# Designing a minibinder against a Planctomycetota globin

The target is a globin from Planctomycetota, possibly one domain of a longer protein.

Target sequence: MLPLGQSDSTPTATIFQRLGGAEPFWRIARAFYGRIDKHTDLRPMFPADLEEPIRNQAEFLMQYFGGPQDYSNRKGHPRLRMRHAPYKIGVAERNWWMDTMRLALEDAAIPEPERGEMIKYFEHVATFLINTD

Starting binder sequence: SEEERRRRELERDRREFDRREEEFRRQRREAGLYTPSAREFLESLRRALDRAVAAGEPGAAAFIVWFLDQFIPQ

Here is the predicted structure of the unmutated complex.
Amino acid sequence: MLPLGQSDSTPTATIFQRLGGAEPFWRIARAFYGRIDKHTDLRPMFPADLEEPIRNQAEFLMQYFGGPQDYSNRKGHPRLRMRHAPYKIGVAERNWWMDTMRLALEDAAIPEPERGEMIKYFEHVATFLINTD
Amino acid sequence: SEEERRRRELERDRREFDRREEEFRRQRREAGLYTPSAREFLESLRRALDRAVAAGEPGAAAFIVWFLDQFIPQ
């Protein structure tokens, strides 16, 4: 089974399988939200308890890279509670997201070549998110 | 065919985005938070989704739907 984000040129084993299952994805999500927890401008947009955002991201990333379909199958997908105007999503915000994810992969000790492959998938998605008219 | 399957996946992603978009607007209007910034955020994600669909990229489209979903309360 090919994961949703992987290209035809990847090995037959998914990134989820090559990383040994779910635990590395939980490490990534915790590292990512650990950095959000310290981010003065972004922190107020997230709930006081970050466990739901962490679970949501970990389960989505597992599925995206060929793991279980828990995210798609879960009734009532967890979401962030927004208390004020959302982010203005510009180049700076997408760059911040990408930079934070790169650091989270390093913090989680994700090995090469998987780390580079994951970054390429995220960079590819980011090209669609760039608000450049 | 594979092309047809990909097209169906993209159509599903578009429908899921439409549902989330309506929900985002409704909940923010009810709370008085559908500001110009909130509208621009939503419109930028709509444009991203349209680009992913035009490119035939269901993985990217699914990611964009997931990203919007993070900003809608339960």
């Amino acid at each position: 089974m090919l994961p949703l984000g992987q290209s035809d040129s990847t090995p037959t084993a998914t990134i989820f399988q090559r990383l040994g299952g779910a635990e590395p994805f939980w490490r990534i999500a915790r590292a990512f939200y650990g950095r959000i927890d310290k981010h003065t401008d972004l922190r107020p947009m997230f709930p006081a308890d970050l466990e739901e955002p962490i679970r949501n991201q970990a389960e989505f990333l597992m599925q995206y890279f060929g793991g279980p379909q828990d995210y798609s199958n879960r009734k009532g997908h967890p979401r962030l509670r927004m208390r004020h105007a959302p982010y203005k999503i510009g180049v700076a915000e997408r760059n911040w997201w990408m930079d934070t994810m790169r650091l989270a992969l390093e913090d989680a000790a994700i090995p090469e070549p998987e780390r580079g492959e994951m970054i390429k998938y995220f960079e590819h998605v980011a090209t669609f998110l760039i608000n450049t008219d | 065919s594979e092309e047809e399957r990909r097209r169906r996946e993209l159509e599903r992603d578009r429908r899921e985005f439409d549902r989330r978009e309506e929900e985002f607007r409704r909940q923010r209007r009810e709370a008085g938070l559908y500001t110009p910034s909130a509208r621009e955020f939503l419109e930028s994600l709509r444009r991203a989704l349209d680009r992913a669909v035009a490119a035939g990229e269901p993985g990217a489209a699914a990611f964009i739907v997931w990203f919007l979903d993070q900003f809608i309360p339960q």

Every structure and outcome here is computed by a structure prediction model, not measured, and real binding may differ.

## 1. Leu33→Val, Phe71→Val, Ile72→Leu

Problem: The incumbent is the starting design. What happens when the binder takes Leu33→Val in a loop, Phe71→Val in helix 3 and Ile72→Leu in the loop after it?

Solution: This mutant scores below the incumbent, which stays. In the incumbent, Phe71 rests on the target's Met82, Ile72 lies against Arg79, and Leu33 makes only slight contact around His84. The mutant has no reliable predicted pose, so its contacts can't be compared. One possible factor is that valine covers less surface than phenylalanine.

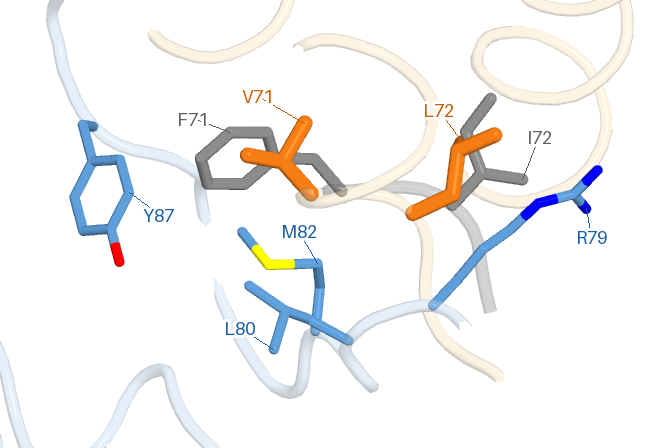
Phe71→Val and Ile72→Leu near the target's Arg79, Leu80, Met82 and Tyr87, with the old side chains gray, the new ones orange, the target blue, and the variant laid onto the earlier pose. In every panel, a dashed line is a polar contact in that particular model; the text goes by what most predictions agree on, which may be fewer bonds.

## 2. Ile72→Val, Pro73→Ala

Problem: What do two smaller side chains do in the binder's C-terminal loop, with Ile72→Val and Pro73→Ala?

Solution: Predicted binding is about the same, and the incumbent is kept. Val72 trades the target's Arg79 for a light touch on Leu80, while Ala73 now sits against Arg81. Binder Asp69 no longer packs against Arg79, but Glu40, Phe41 and Leu45 pick up Lys88, Tyr87 and Ile89. These gains may offset the losses.

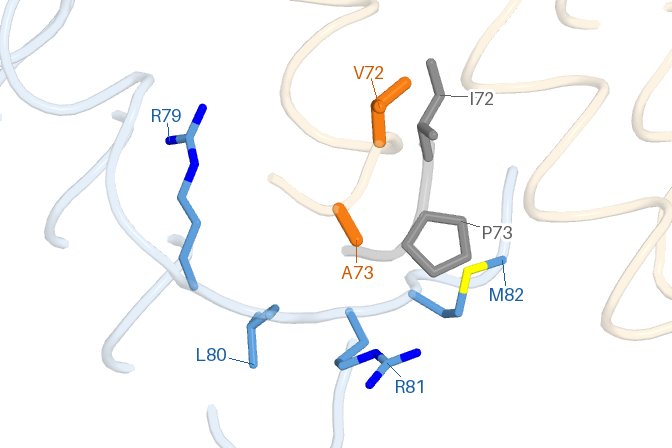
Pro73→Ala and Ile72→Val near the target's Arg79, Leu80, Arg81 and Met82.

## 3. Leu45→Gln, Asp69→Ser, Ile72→Arg

Problem: How does the binder respond to more polar or charged residues at two sites, Leu45→Gln in helix 2 and Ile72→Arg in the loop, alongside Asp69→Ser in helix 3?

Solution: The mutant comes out behind in the prediction, so the incumbent remains. There, Asp69 forms a salt bridge with the target's Arg79, Ile72 covers the same arginine, and Leu45 lightly meets Leu129. No dependable pose emerges for the mutant. Serine cannot replace aspartate's negative charge, which may contribute to the drop.

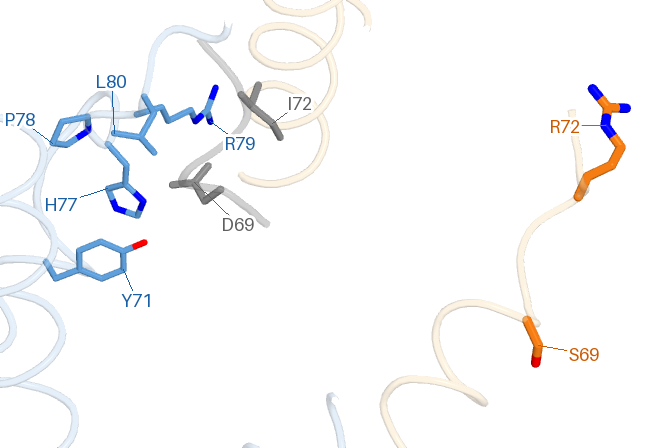
Ile72→Arg and Asp69→Ser near the target's Tyr71, His77, Pro78, Arg79 and Leu80, with the variant laid onto the earlier pose.

## 4. Arg20→Tyr, Leu33→Met, Trp66→Tyr

Problem: What follows from Arg20→Tyr in helix 1, Leu33→Met in the loop and Trp66→Tyr in helix 3?

Solution: This mutant is predicted to improve binding and becomes the new incumbent. Arg20 had sat near the target's Arg79, and removing that like charge may help. Tyr66 gives up Trp66's hydrogen bond to Asn56 and its contact with Gln57, but keeps Phe60 and Tyr71. Met33 still makes only slight contact. As the pose shifts, binder Glu16 gains a salt bridge with Lys75, Phe41 reaches Ala85 and Leu45 reaches Ile89. The three substitutions are not separated.

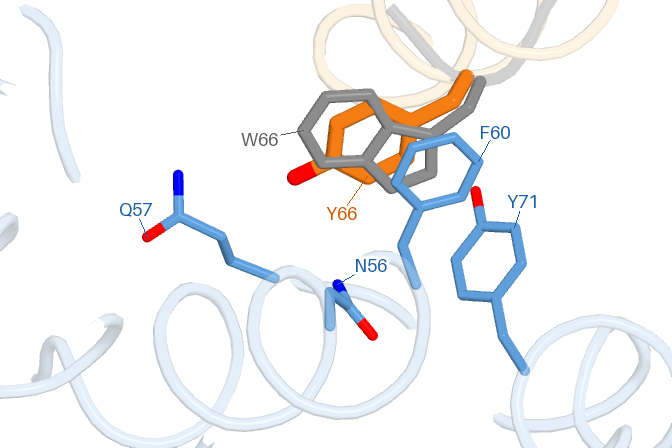
Trp66→Tyr near the target's Asn56, Gln57, Phe60 and Tyr71.

## 5. Arg5→Glu, Phe63→Leu

Problem: What if the new incumbent takes Arg5→Glu near the start of helix 1 and Phe63→Leu in helix 3?

Solution: Predicted binding is far weaker, and the incumbent stays. Phe63 is surrounded by the target's Phe60, Tyr64, Trp97, Phe122 and Val125; Leu63 keeps all of these but Trp97. Glu5 gains contact with Met1. Elsewhere, Phe67 gains Trp97, but the Glu16 salt bridge with Lys75 disappears. Leucine's lack of an aromatic ring may matter here, though Arg5→Glu is not ruled out.

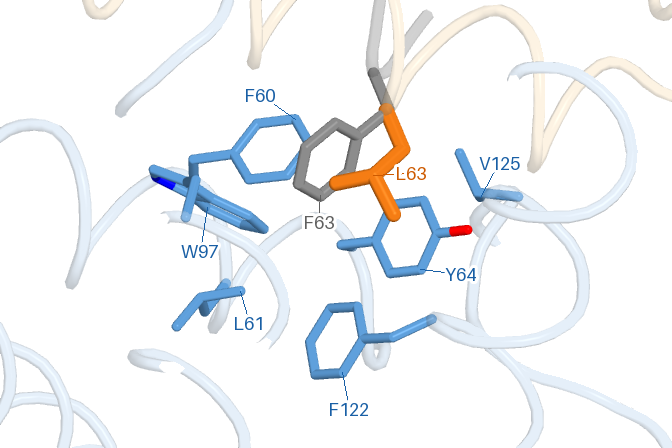
Phe63→Leu near the target's Phe60, Leu61, Tyr64, Trp97, Phe122 and Val125.

## 6. Ala38→Gln, Phe41→Leu

Problem: Helix 2 receives Ala38→Gln and Phe41→Leu. How does the binder fare?

Solution: It scores far below the incumbent, which is retained. Phe41 covers the target's Ala85 and Ile89, and its backbone bonds with that of Tyr87; Ala38 has no steady contact. The mutant's pose is too uncertain to interpret. Leucine offers less surface than phenylalanine, a possible contributor.

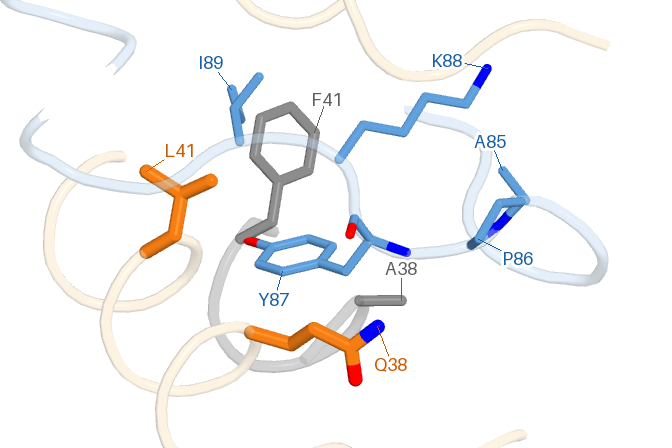
Phe41→Leu and Ala38→Gln near the target's Ala85, Pro86, Tyr87, Lys88 and Ile89.

## 7. Ser44→Leu, Tyr66→Phe

Problem: What changes when two hydroxyl groups go, through Ser44→Leu in helix 2 and Tyr66→Phe in helix 3?

Solution: The mutant is predicted to weaken binding, leaving the incumbent in place. Ser44's backbone hydrogen bond to the target's Asn131 is lost, and Leu44 only grazes Leu129. Phe66 holds on to Phe60 and Tyr71 and adds Gln57. Binder Phe67 and Phe71 also gain Trp97 and Ile89, while Glu16 loses its salt bridge with Lys75. With contacts both won and lost, the cause stays unclear.

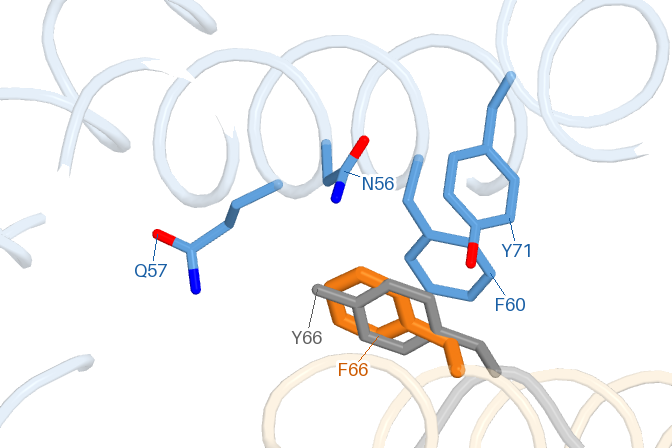
Tyr66→Phe near the target's Asn56, Gln57, Phe60 and Tyr71.

## 8. Arg5→Glu, Ser37→Gln

Problem: Arg5→Glu returns, this time with Ser37→Gln in helix 2. What is the effect?

Solution: Predicted binding is far stronger, and this mutant becomes the incumbent. Neither Arg5 nor Glu5 holds a steady target contact, and Gln37 swaps Ser37's packing on the target's Tyr87 for a light touch on Ile89. The notable gains lie elsewhere: Arg28 settles on Pro86 and its side chain hydrogen-bonds to the backbone of Tyr87, while Ala31 also meets Pro86. The Glu16 salt bridge with Lys75 is lost. The shifted pose may account for the gain, but neither substitution can be credited alone.

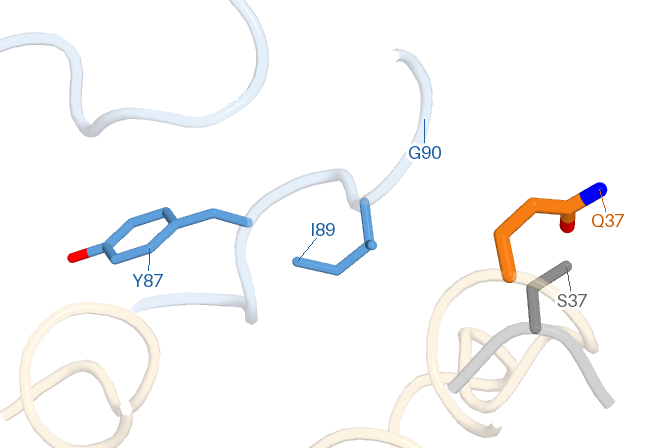
Ser37→Gln near the target's Tyr87, Ile89 and Gly90.

## 9. Phe63→Tyr, Tyr66→Val

Problem: How does helix 3 tolerate Phe63→Tyr together with Tyr66→Val?

Solution: The mutant comes out far behind in the prediction, so the incumbent holds. Phe63 sits among the target's Phe60, Tyr64, Trp97, Phe122 and Val125, and Tyr66 covers Gln57, Phe60 and Tyr71. The new pose is not reliable. A hydroxyl group added at 63 may suit these largely hydrophobic surroundings poorly.

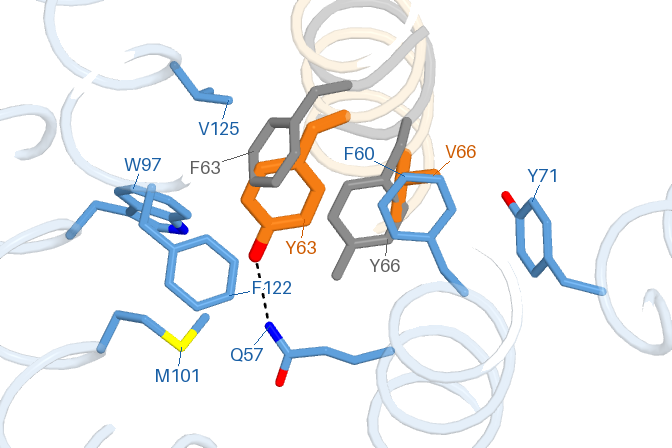
Phe63→Tyr and Tyr66→Val near the target's Gln57, Phe60, Tyr71, Trp97, Met101, Phe122 and Val125.

## 10. Ala52→Met, Gln74→Asp

Problem: What do Ala52→Met in helix 2 and Gln74→Asp at the C-terminal end do?

Solution: Together they are predicted to impair binding severely, and the incumbent stays. Ala52 lies against the target's Phe128. Gln74 hydrogen-bonds to Arg79, and its backbone does so to His84. The model gives no trustworthy pose for the mutant. Methionine is much larger than alanine and may crowd Phe128.

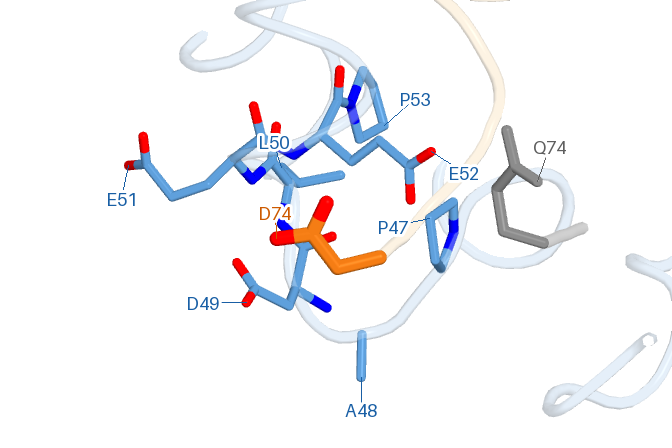
Gln74→Asp near the target's Pro47 to Pro53, with the variant laid onto the earlier pose.

## 11. Glu30→Lys, Leu45→Lys, Phe71→Val

Problem: What if two lysines enter, by Glu30→Lys in helix 1 and Leu45→Lys in helix 2, along with Phe71→Val in helix 3?

Solution: This mutant scores far below the incumbent, which is kept. Val71 leaves the target's Met45 and Ile89 for Trp96, and Lys45 lies against Leu129; position 30 makes no steady contact either way. Arg28, Ala38 and Ala48 lose Pro86, Ile89 and Phe128 respectively, although Tyr66 gains a hydrogen bond to Gln57. The smaller side chain at 71 is one plausible factor.

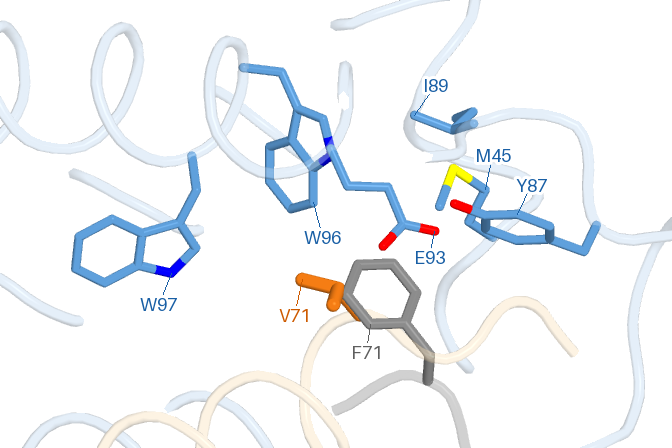
Phe71→Val near the target's Met45, Tyr87, Ile89, Glu93, Trp96 and Trp97.

## 12. Tyr20→Thr, Pro73→Phe

Problem: How does the binder respond to Tyr20→Thr in helix 1 and Pro73→Phe in the C-terminal loop?

Solution: It is predicted to bind far more weakly, and the incumbent remains. Phe73 keeps the target's Tyr87 but exchanges His84 and Pro86 for Met82 and Arg83. Thr20 drops the light contact with Lys75 and Arg79. Arg28 and Ala31 both lose Pro86. The larger ring at 73 may disturb the contacts around Pro86.

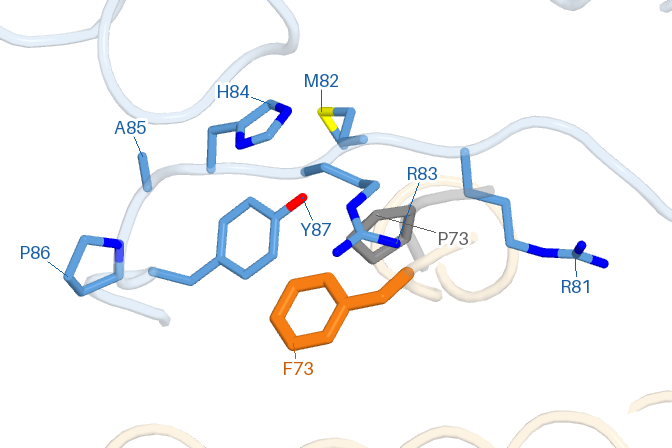
Pro73→Phe near the target's Arg81, Met82, Arg83, His84, Ala85, Pro86 and Tyr87.

## 13. Leu45→Val, Arg51→His

Problem: Helix 2 takes Leu45→Val and Arg51→His. What is the result?

Solution: Predicted binding is far weaker, so the incumbent carries on. Arg51 lies on the target's Phe128 and its side chain hydrogen-bonds to that residue's backbone; Leu45 only brushes Leu129. No clear pose is predicted for the mutant. Histidine is shorter than arginine and may not preserve both interactions.

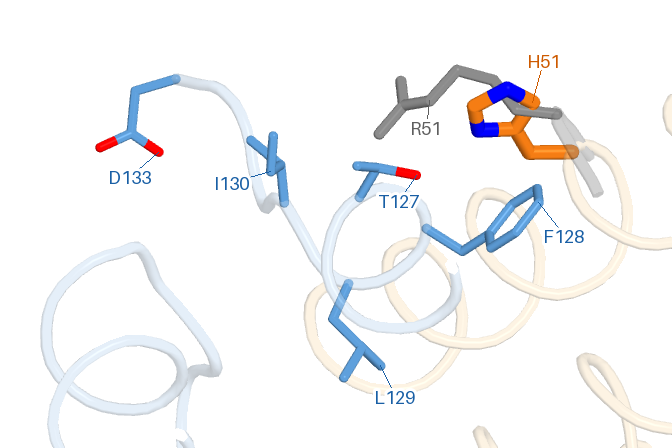
Arg51→His near the target's Thr127, Phe128, Leu129, Ile130 and Asp133.

## 14. Phe67→Leu, Phe71→Pro, Pro73→Lys

Problem: What happens when the end of the binder changes through Phe67→Leu and Phe71→Pro in helix 3 and Pro73→Lys in the loop?

Solution: The mutant falls far behind in the prediction, and the incumbent stays. Leu67 barely meets the target's Trp97 and Leu129, where Phe67 had covered Trp96 and Trp97. Pro71 moves to Pro53, and Lys73 reaches Met45, Phe46 and Pro47. Arg28 loses both its contacts. Proline generally disfavors a helix, which may contribute.

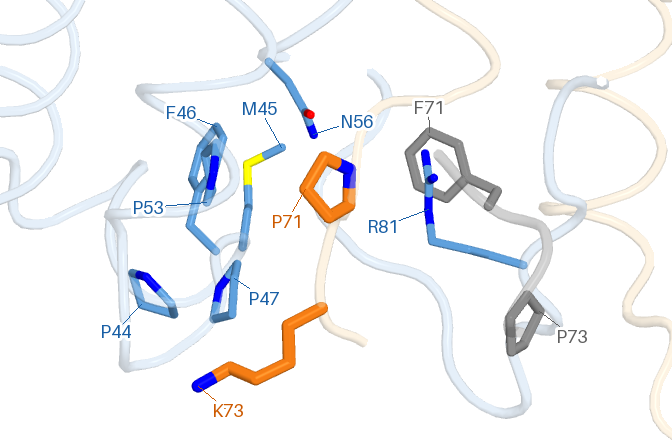
Pro73→Lys and Phe71→Pro near the target's Pro44, Met45, Phe46, Pro47, Pro53, Asn56 and Arg81, with the old binder laid onto the new pose.

## 15. Ala38→Ser, Ala52→Glu

Problem: Two small alanines in helix 2 are replaced, by Ala38→Ser and Ala52→Glu. How does the mutant do?

Solution: It is predicted to lose much of its binding strength, and the incumbent is retained. Ala38 rests on the target's Ile89 and Ala52 on Phe128. The mutant's own pose is unresolved. Glutamate would put a charge beside the hydrophobic Phe128, a likely poor match.

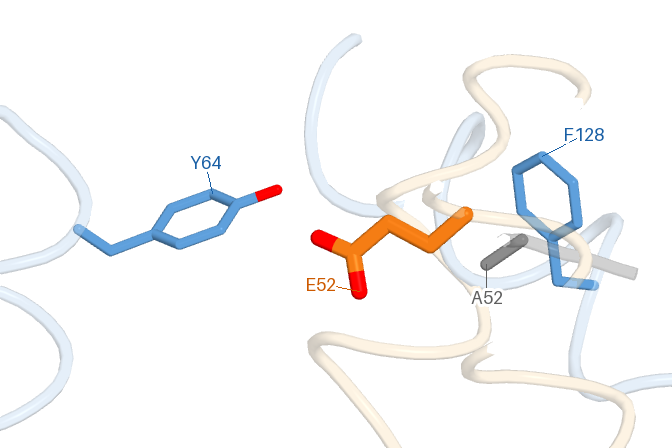
Ala52→Glu near the target's Tyr64 and Phe128, with the variant laid onto the earlier pose.

## 16. Ala31→Ile, Arg47→Pro

Problem: What is the effect of Ala31→Ile in helix 1 and Arg47→Pro in helix 2?

Solution: The mutant scores far below the incumbent, which stays. Ile31 loses Ala31's contact with the target's Pro86, and position 47 touches nothing steadily before or after. Arg28 loses Pro86 and its hydrogen bond to the backbone of Tyr87, and Met33 also leaves Pro86. Proline within helix 2 may disturb the binder's fold, but Ala31→Ile could matter too.

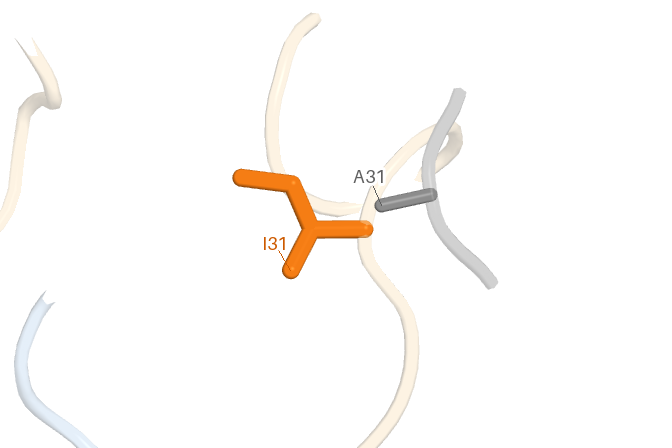
Ala31→Ile with the old binder laid onto the new pose, where no target residue is close enough to be drawn.

## 17. Arg28→Lys, Pro73→Ala

Problem: Does the binder tolerate Arg28→Lys in helix 1 with Pro73→Ala in the loop?

Solution: Predicted binding is far weaker, and the incumbent is unchanged. Lys28 has no steady contact, whereas Arg28 packs against the target's Pro86 and hydrogen-bonds to the backbone of Tyr87. Ala73 leaves His84, Pro86 and Tyr87 and only grazes Arg81. Since lysine keeps the positive charge, charge alone seems insufficient at 28.

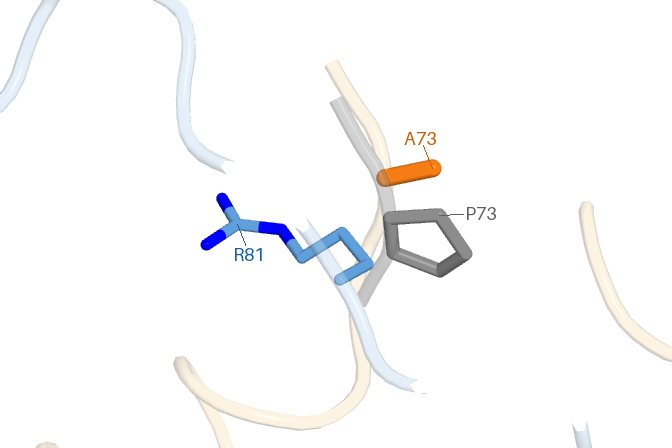
Pro73→Ala near the target's Arg81, with the old binder laid onto the new pose.

## 18. Phe67→Ile, Phe71→Ile, Pro73→Ala

Problem: What if two aromatic residues in helix 3 become aliphatic, by Phe67→Ile and Phe71→Ile, with Pro73→Ala beside them?

Solution: The combination is predicted to impair binding strongly, so the incumbent holds. Ile67 swaps the target's Trp96 and Trp97 for Leu129, Ile71 keeps only a faint touch on Ile89, and Ala73 only skims Leu80. Binder Gln70 gains a hydrogen bond to the target's Tyr33. The missing aromatic surface may be part of the cause.

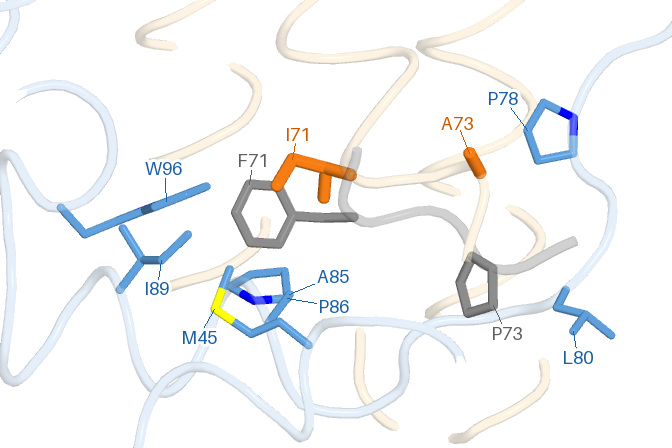
Pro73→Ala and Phe71→Ile near the target's Met45, Pro78, Leu80, Ala85, Pro86, Ile89 and Trp96.

## 19. Tyr20→Gln, Arg51→Val, Tyr66→Leu

Problem: How does the binder fare with Tyr20→Gln in helix 1, Arg51→Val in helix 2 and Tyr66→Leu in helix 3?

Solution: It comes out far behind the incumbent in the prediction. Arg51 bonds to the backbone of the target's Phe128, Tyr66 covers Gln57, Phe60 and Tyr71, and Tyr20 lightly touches Lys75 and Arg79. The mutant yields no firm pose. Valine's side chain cannot form Arg51's hydrogen bond, one possible reason among three substitutions.

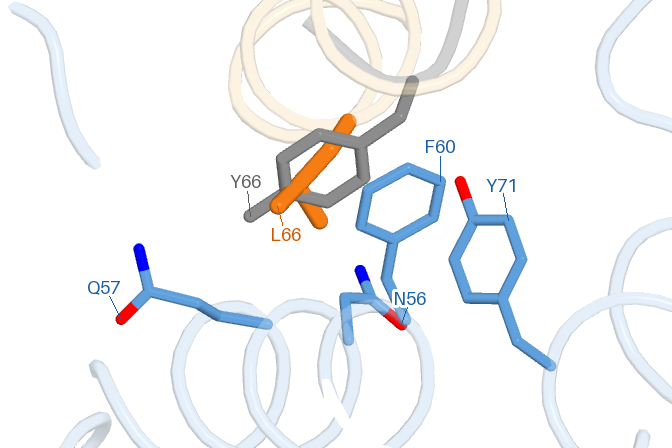
Tyr66→Leu near the target's Asn56, Gln57, Phe60 and Tyr71.

## The final design

The overall best is the mutant with Arg5→Glu and Ser37→Gln, built on Arg20→Tyr, Leu33→Met and Trp66→Tyr. Its predicted binding is far stronger than the starting design's.

Final binder sequence: SEEEERRRELERDRREFDRYEEEFRRQRREAGMYTPQAREFLESLRRALDRAVAAGEPGAAAFIVYFLDQFIPQ

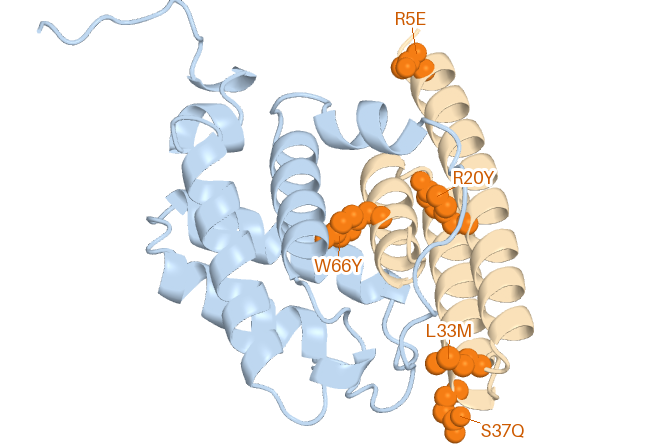
The whole final complex, with the target pale blue, the binder pale orange, and the side chains that differ from the start shown as orange spheres.

## What this target wants from a binder

The predictions favor an aromatic face on helix 3. Phe63, Tyr66, Phe67 and Phe71 cover the target's hydrophobic and aromatic surface, and mutants with aliphatic replacements there all fare worse. Position 66 accepts tyrosine in an improved mutant, while phenylalanine appears in a weaker one. In helix 2, Phe41 is also best kept.

Near Phe128, small alanines at 48, 52, 55 and 60 fit closely; both mutants with a larger residue at 52 do much worse. Arg51 and Arg28 are favored for pairing packing with a side-chain hydrogen bond to the target's backbone. Asp69 suits the positive Lys75 and Arg79, whereas an arginine at 20 or 72 would bring like charge near Arg79.

Pro73 is less settled: alanine there is neutral in an early mutant but accompanies large losses later. Glu5 appears in both a loss and a gain. Because substitutions always came in groups, these are preferences to test one at a time, not proven rules.